# Designing an antibody Fv against a Nocardia MORN repeat variant

The target is a MORN repeat variant from Nocardia: MKRIDLTVDAVSYADDQRLEHDGEPFTGEVVEQVGGQLVSQQFYVDGIAHGPEREWWADGGRKAEGEMRHGMPVGVHRFWHRNGQLAEEREFDDAGRMIRRRKWDENGDPVEIAAGRRARRGI

The starting Fv, with each chain numbered sequentially: VH: QVQLVQSGGGVVQPGRSLKLSCLASGYISSLFGLNWVKQRPGRGLEWIGRIYLFNNQPHYNQDFKDRFTISRDKSKNTLYLQMNSLRPEDTAVYYCAREDLDYFADWGQGTLVTVSS VL: DIQMTQSPSTLSASVGDRVTITCKASENIDFLLSWYQQKPGKAPKLLIYGASTLQTGVPSRFSGSGSGTDFTLTISSLQPDDFATYYCGQSGVNPFTFGQGTKVEVK

Predicted structure:
Amino acid sequence: MKRIDLTVDAVSYADDQRLEHDGEPFTGEVVEQVGGQLVSQQFYVDGIAHGPEREWWADGGRKAEGEMRHGMPVGVHRFWHRNGQLAEEREFDDAGRMIRRRKWDENGDPVEIAAGRRARRGI
Amino acid sequence: QVQLVQSGGGVVQPGRSLKLSCLASGYISSLFGLNWVKQRPGRGLEWIGRIYLFNNQPHYNQDFKDRFTISRDKSKNTLYLQMNSLRPEDTAVYYCAREDLDYFADWGQGTLVTVSS
Amino acid sequence: DIQMTQSPSTLSASVGDRVTITCKASENIDFLLSWYQQKPGKAPKLLIYGASTLQTGVPSRFSGSGSGTDFTLTISSLQPDDFATYYCGQSGVNPFTFGQGTKVEVK
Repeated sequence: MKRIDLTVDAVSYADDQRLEHDGEPFTGEVVEQVGGQLVSQQFYVDGIAHGPEREWWADGGRKAEGEMRHGMPVGVHRFWHRNGQLAEEREFDDAGRMIRRRKWDENGDPVEIAAGRRARRGI
Repeated sequence: QVQLVQSGGGVVQPGRSLKLSCLASGYISSLFGLNWVKQRPGRGLEWIGRIYLFNNQPHYNQDFKDRFTISRDKSKNTLYLQMNSLRPEDTAVYYCAREDLDYFADWGQGTLVTVSS
Repeated sequence: DIQMTQSPSTLSASVGDRVTITCKASENIDFLLSWYQQKPGKAPKLLIYGASTLQTGVPSRFSGSGSGTDFTLTISSLQPDDFATYYCGQSGVNPFTFGQGTKVEVK
């Protein structure tokens, strides 16, 4: 599987928004590093995001995990506070629409706003 | 590691249009947004809107929706603010900002727009 | 829209002072409150998110507290670099809104 490191490699996007490397749609792994620490990881098929997406804090702790399918988020995407506590979950349907969003503070307590209203539904 | 470099702006007459640019570098989660924020001279901050990267769908503060359009050119990794029918009260510094878990973690340097006859 | 009200609008202080700025939301925003610092001619800089979490690289003399509608930014011992304008902002409910700002200036 080919690997692009955005720290040292150049990429471009085609008119149809596919990720390209060396003038062709890219299939493989795309990463970014800061000071030698992996901070992001993505996967592409024919220039379209497809597969796991991951992010890390600069100290190596996990920051975000989720899955892309045909350029859209699917399933549950999770985000963590710097202290390792779960911070947020976003759930997506097969059409890439967000159907649920839950948040927690650094102590793991649920966050509720607008009395549980779906104020952010117009995402 | 995310850097936002802004361009565009300048002095324009009332009723004209202007398009601002914000070039992004570094990784930005497809689930987060790039935002535009307005700051009038000597005034506070006012959110204009956001575009999500995974679907390029803009969301607006209702106060701006009629005259301002947010778009993105993925091939240039550039965020745009199209401002139409400019008025003197649109005179401001305009910032682009990357949203990280609902917080504006990275900001561009700002672009001054002056609407004056 | 959720209105964010900061107090005071202007604060005169000396190096070494303890500075407290308050921010009140017109509706419950739980912990979804951030604090920003802005110096003249510069973009805002994130200091605190989630009401109390210090952004990486921000000095430990800054702290935040509160939840629901009442929030506080504290600078435990003011330094020369801290003379600036401070804004609170909420991002829990669209449209995102900011306080009107608090200018911390030399006494």

All structures and outcomes here come from computed predictions, not from measurements.

## The VH loops and their VL neighbors

Step 1. Compared with the starting design, do VH R50->S and VH D102->S improve binding?

Prediction: No, binding is expected to decline.

In CDR-H3, VH D102 forms salt bridges with target R101 and K103, despite lying near target E88. VH R50, in CDR-H2, has no steady contact. The variant cannot be placed reliably, but losing the acid is a plausible cost. The start remains the running best.

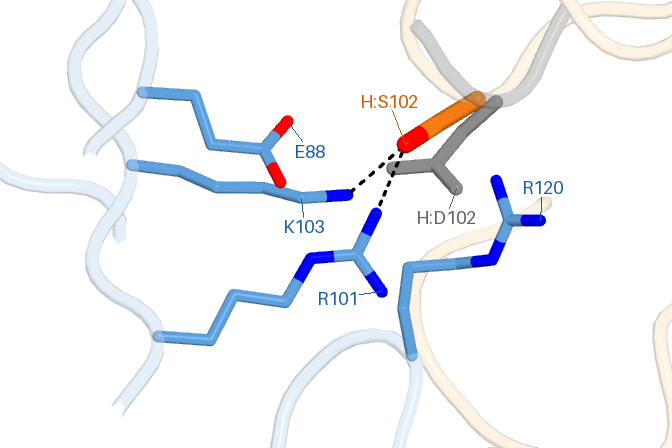
VH D102->S near target E88, R101 and K103, with the old side chain gray, the new one orange and target residues blue. Each close-up shows one of several predicted models, with close polar atoms joined by dashes; the text counts only contacts that most of the models share.

Step 2. Are VH Y27->I and VL G92->P deleterious to binding?

Prediction: Yes, the pair is modelled as deleterious.

In CDR-H1, VH Y27 rests against target S40, Q42 and E55, hydrogen-bonding to the last. Isoleucine lacks its ring and hydroxyl. Proline could also constrain CDR-L3, where VL G92 grazes target I113. With no dependable pose, either substitution could be responsible, and neither is kept.

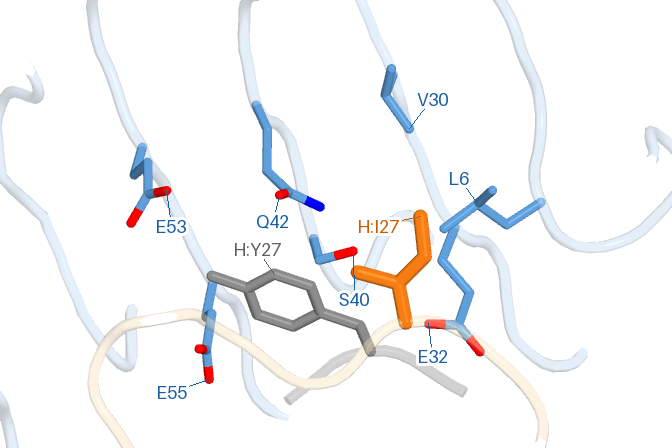
VH Y27->I laid onto the earlier pose, near target E32, S40, Q42 and E55.

Step 3. Does the variant with VH L101->M and VL D30->N show enhanced affinity over the running best?

Prediction: No, computed affinity is comparable.

In CDR-H3, methionine preserves leucine's packing against target F79 and also reaches target W57. In CDR-L1, asparagine retains the contact with target V111 and the hydrogen bond to the target E112 backbone. These conservative substitutions seem to do much the same job as the originals, which stay.

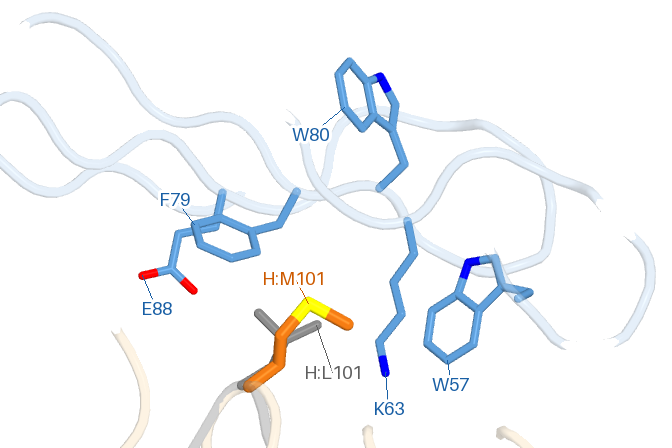
VH L101->M beside target W57, F79 and E88.

Step 4. After VH F54->Y and VH Q57->E, does binding go down?

Prediction: No, predicted binding goes up instead.

Both sit in CDR-H2. Tyrosine lies against target P73 as phenylalanine does, and neither side chain at VH 57 holds a steady contact. Elsewhere, VL D30 loses its hydrogen bond to target E112. The contacts do not explain the gain, but this variant becomes the running best.

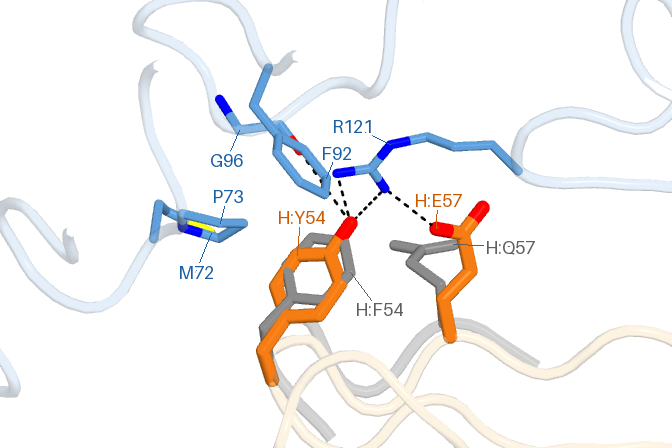
VH F54->Y and VH Q57->E with target P73, F92 and R121.

## CDR-H3 and CDR-L3

Step 5. How do VH L101->R and VL V93->D affect this binder?

Prediction: It probably underperforms the running best.

Arginine contacts target W57 and F79 and hydrogen-bonds to the target W80 backbone, while the pose shifts. VL 93 gives up a glancing contact with target A115. A charged group may suit this aromatic patch less well than leucine or methionine, though the pair leaves that uncertain. Both are dropped.

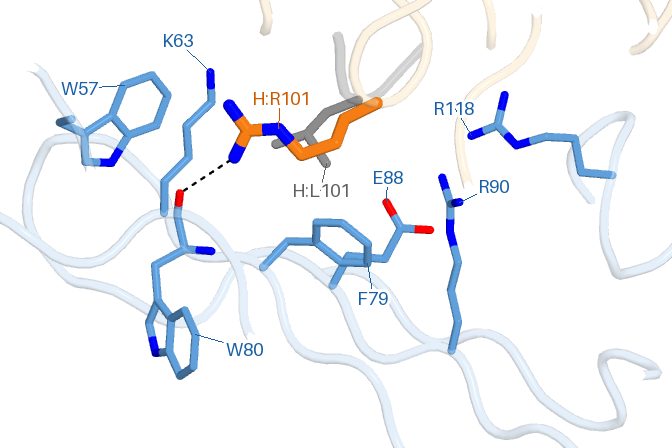
VH L101->R near target W57, F79 and W80.

Step 6. Is the interaction likely to be reinforced by VH L101->R together with VL G92->Y?

Prediction: No, it is expected to be severely undermined.

The tyrosine meets target E112 and A114 and hydrogen-bonds to the E112 backbone. The arginine now lies against target F79 and K63, a lysine that shares its positive charge. Two setbacks with VH R101 cast suspicion on it without isolating it. The step 4 design stands.

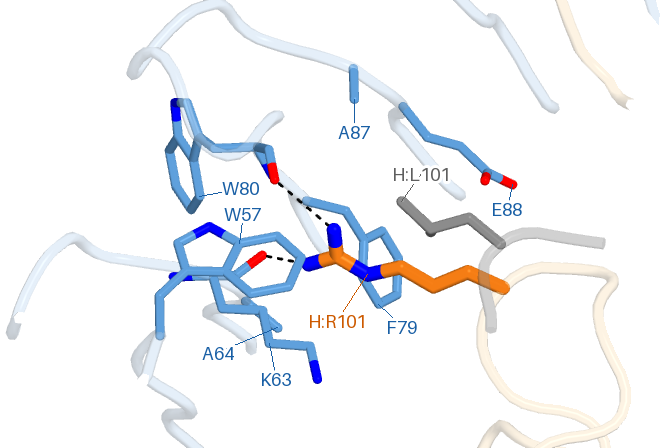
VH L101->R among target K63, F79 and E88.

## CDR-H1 and the VL loops

Step 7. Compared with the running best, do VH F32->V and VL D30->T improve binding?

Prediction: No, modelled binding declines sharply.

VH F32 packs against target F79, and VL D30 against target V111. The variant has no trustworthy pose. Valine may be too short to replace an aromatic contact, although threonine could also contribute. Neither is carried forward.

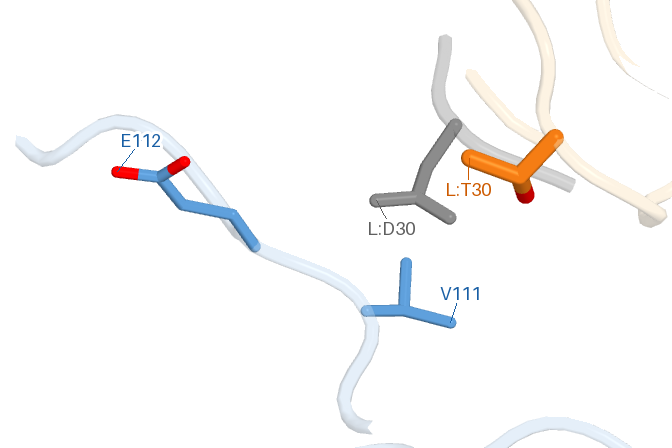
VL D30->T beside target V111 and E112.

Step 8. Are VH Y27->R and VH L31->D deleterious to binding?

Prediction: Yes, they are predicted to be strongly deleterious.

VH L31 nestles among target P73, H77, F79 and F92. Aspartate would bring a charge into that largely nonpolar cluster, where shedding water is costly, while arginine removes the ring at VH 27. These reasons remain inferences, since no convincing pose emerges. Both substitutions are discarded.

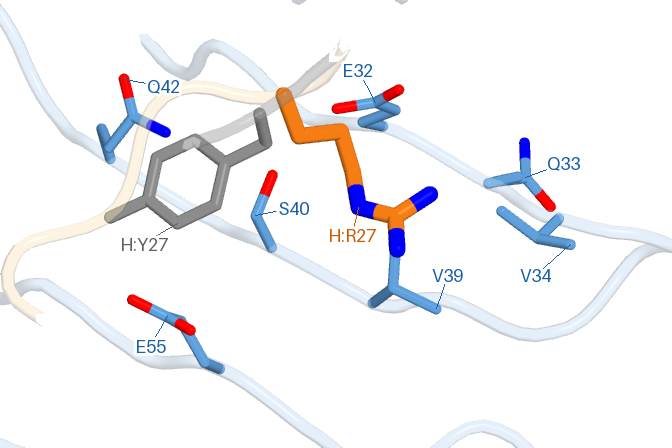
VH Y27->R laid onto the earlier pose, near target E32, S40, Q42 and E55.

Step 9. Does the variant with VL F31->M and VL L54->P show enhanced affinity?

Prediction: No, expected affinity is comparable.

At VL 31, methionine keeps the contacts with target D105 and V111 but loses those with target H81 and W104. The CDR-L2 proline only brushes target R82, and VL D30 regains its hydrogen bond to target E112. Losses and gains may cancel, and the running best is unchanged.

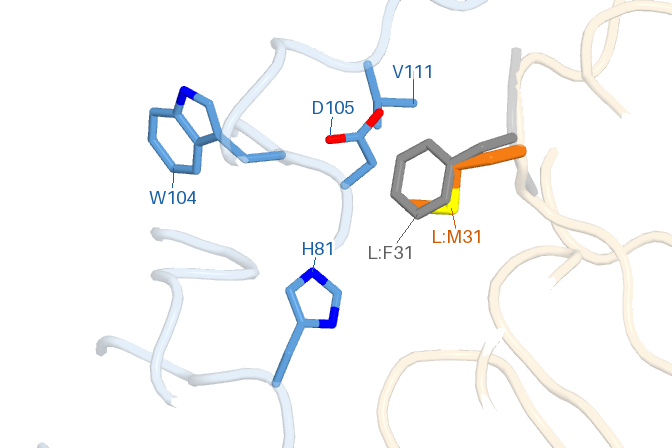
VL F31->M with target H81, W104, D105 and V111.

Step 10. After VH S29->N and VL G92->Y, does binding go down?

Prediction: No, computed binding goes up.

Asparagine hydrogen-bonds to target E55, as serine does. Where glycine only skims target I113, tyrosine adds a hydrogen bond to the target E112 backbone. That bond may help, but credit belongs to the pair, and both join the running best. The same tyrosine appears in step 6, which points further toward VH R101 as the trouble there.

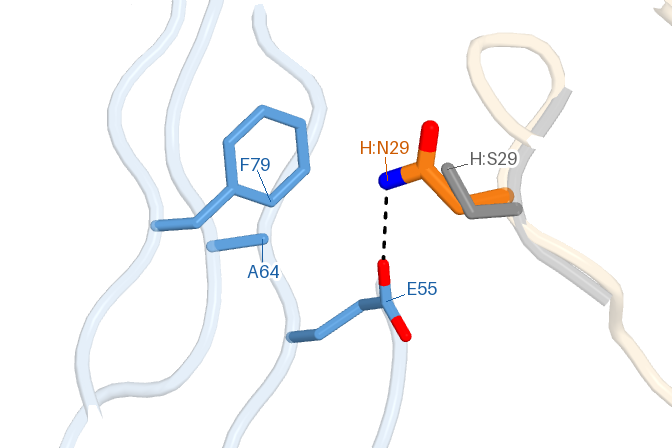
VH S29->N near target E55, A64 and F79.

## The target's basic residues and C-terminal tail

Step 11. How do VH D102->Q and VL T56->E affect this binder?

Prediction: It probably underperforms the running best by a wide margin.

Neutral glutamine cannot form aspartate's salt bridges with target R101 and K103. In CDR-L2, glutamate replaces a threonine that hydrogen-bonds to target R82. The new pose is too uncertain to interpret, but the result echoes step 1 and suggests that the charge at VH 102 matters. Neither is kept.

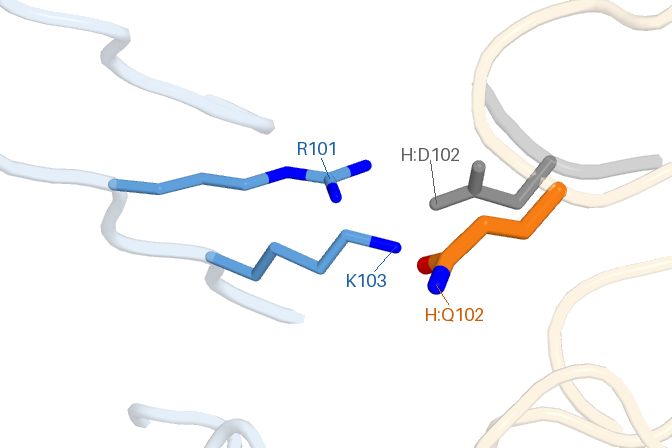
VH D102->Q laid onto the earlier pose, beside target R101 and K103.

Step 12. Is the interaction likely to be reinforced by VL V93->D and VL N94->D?

Prediction: Yes, it is expected to be greatly reinforced.

The old CDR-L3 residues hardly reach the target's arginine-rich tail. Now VL D93 rests on target A114 and hydrogen-bonds to the target G116 backbone, while VL D94 forms a salt bridge with target R117. VL F96 also settles against that arginine, and VH E57 pairs with target R120. Complementary charge plausibly draws the tail in. Both substitutions enter the running best.

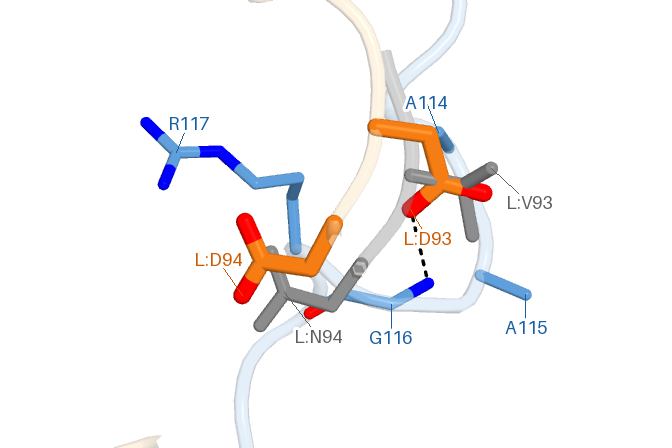
VL V93->D and VL N94->D alongside target A114, A115, G116 and R117.

Step 13. Compared with the running best, do VL D94->L and VL F96->M improve binding?

Prediction: No, predicted binding declines.

Both positions lose hold of target R117, and leucine merely grazes target R118. The links from VH E57 to target R120 and from VL D93 to target G116 also disappear. An acid and an aromatic ring seem better partners for arginine than two aliphatic side chains, and the originals stay.

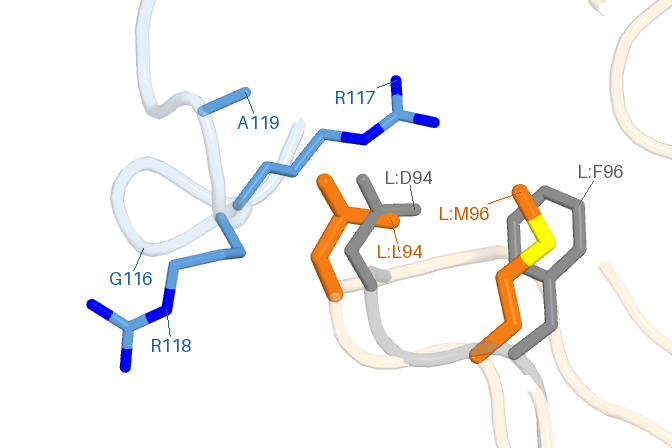
VL D94->L and VL F96->M near target G116, R117 and R118.

Step 14. Are VH L101->I and VL D94->S deleterious to binding?

Prediction: Yes, they are modelled as highly deleterious.

Isoleucine keeps leucine's contacts with target F79 and E88, but serine loses the salt bridge to target R117. The bridges from VH D102 to target R117 and from VH E57 to target R120 vanish too, and a new one between VL D93 and target R118 apparently cannot compensate. As in step 13, the missing acid is the likelier cause, though isoleucine's branching may contribute. Neither is adopted.

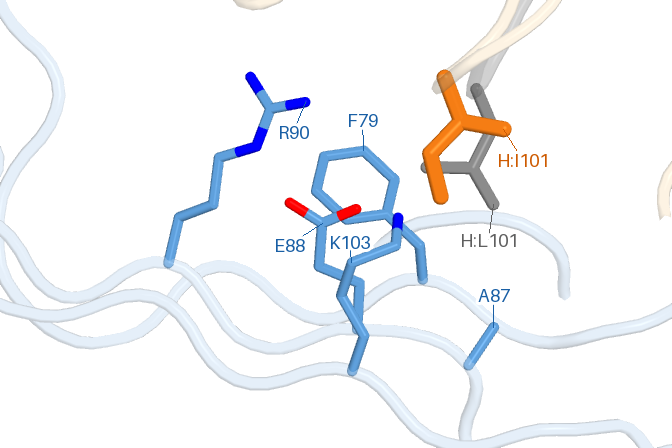
VH L101->I among target F79, E88, R90 and K103.

## The whole interface

The best design comes from step 12 and is predicted to bind far better than the start. It carries VH S29->N, F54->Y and Q57->E, with VL G92->Y, V93->D and N94->D.

Its sequence is: VH: QVQLVQSGGGVVQPGRSLKLSCLASGYINSLFGLNWVKQRPGRGLEWIGRIYLYNNEPHYNQDFKDRFTISRDKSKNTLYLQMNSLRPEDTAVYYCAREDLDYFADWGQGTLVTVSS VL: DIQMTQSPSTLSASVGDRVTITCKASENIDFLLSWYQQKPGKAPKLLIYGASTLQTGVPSRFSGSGSGTDFTLTISSLQPDDFATYYCGQSYDDPFTFGQGTKVEVK

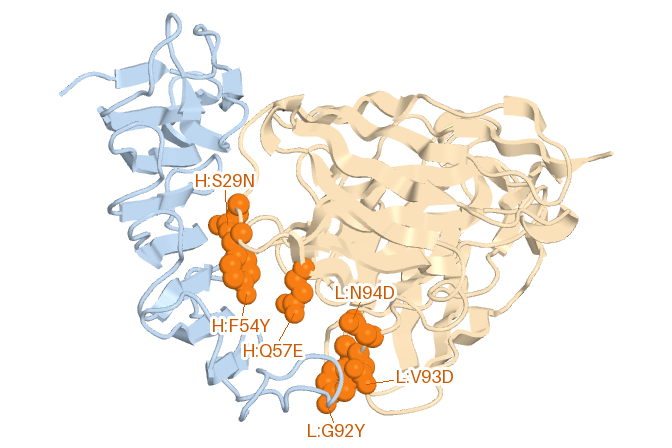
The final complex, with the target pale blue, the binder pale orange and side chains that differ from the start as orange spheres.

So what does this target want? Every substitution is tested in a pair, so preferences at single positions are inferences.

On the target's strands, the predictions favor aromatic rings at VH 27 and VH 32, and hydrophobic side chains around target F79: leucine at VH 31, and leucine or methionine at VH 101. They also favor aspartate at VH 102, facing target R101 and K103.

Along the tail, they favor tyrosine at VL 92 and aspartate at VL 93 for hydrogen bonds to the target backbone. VL D94, VL F96 and VH E57 supply the acids and ring that meet target R117 and R120.

The predictions argue against putting charge at VH 31 or VH 101, replacing the CDR-H1 rings, or removing the acid at VH 102 or VL 94.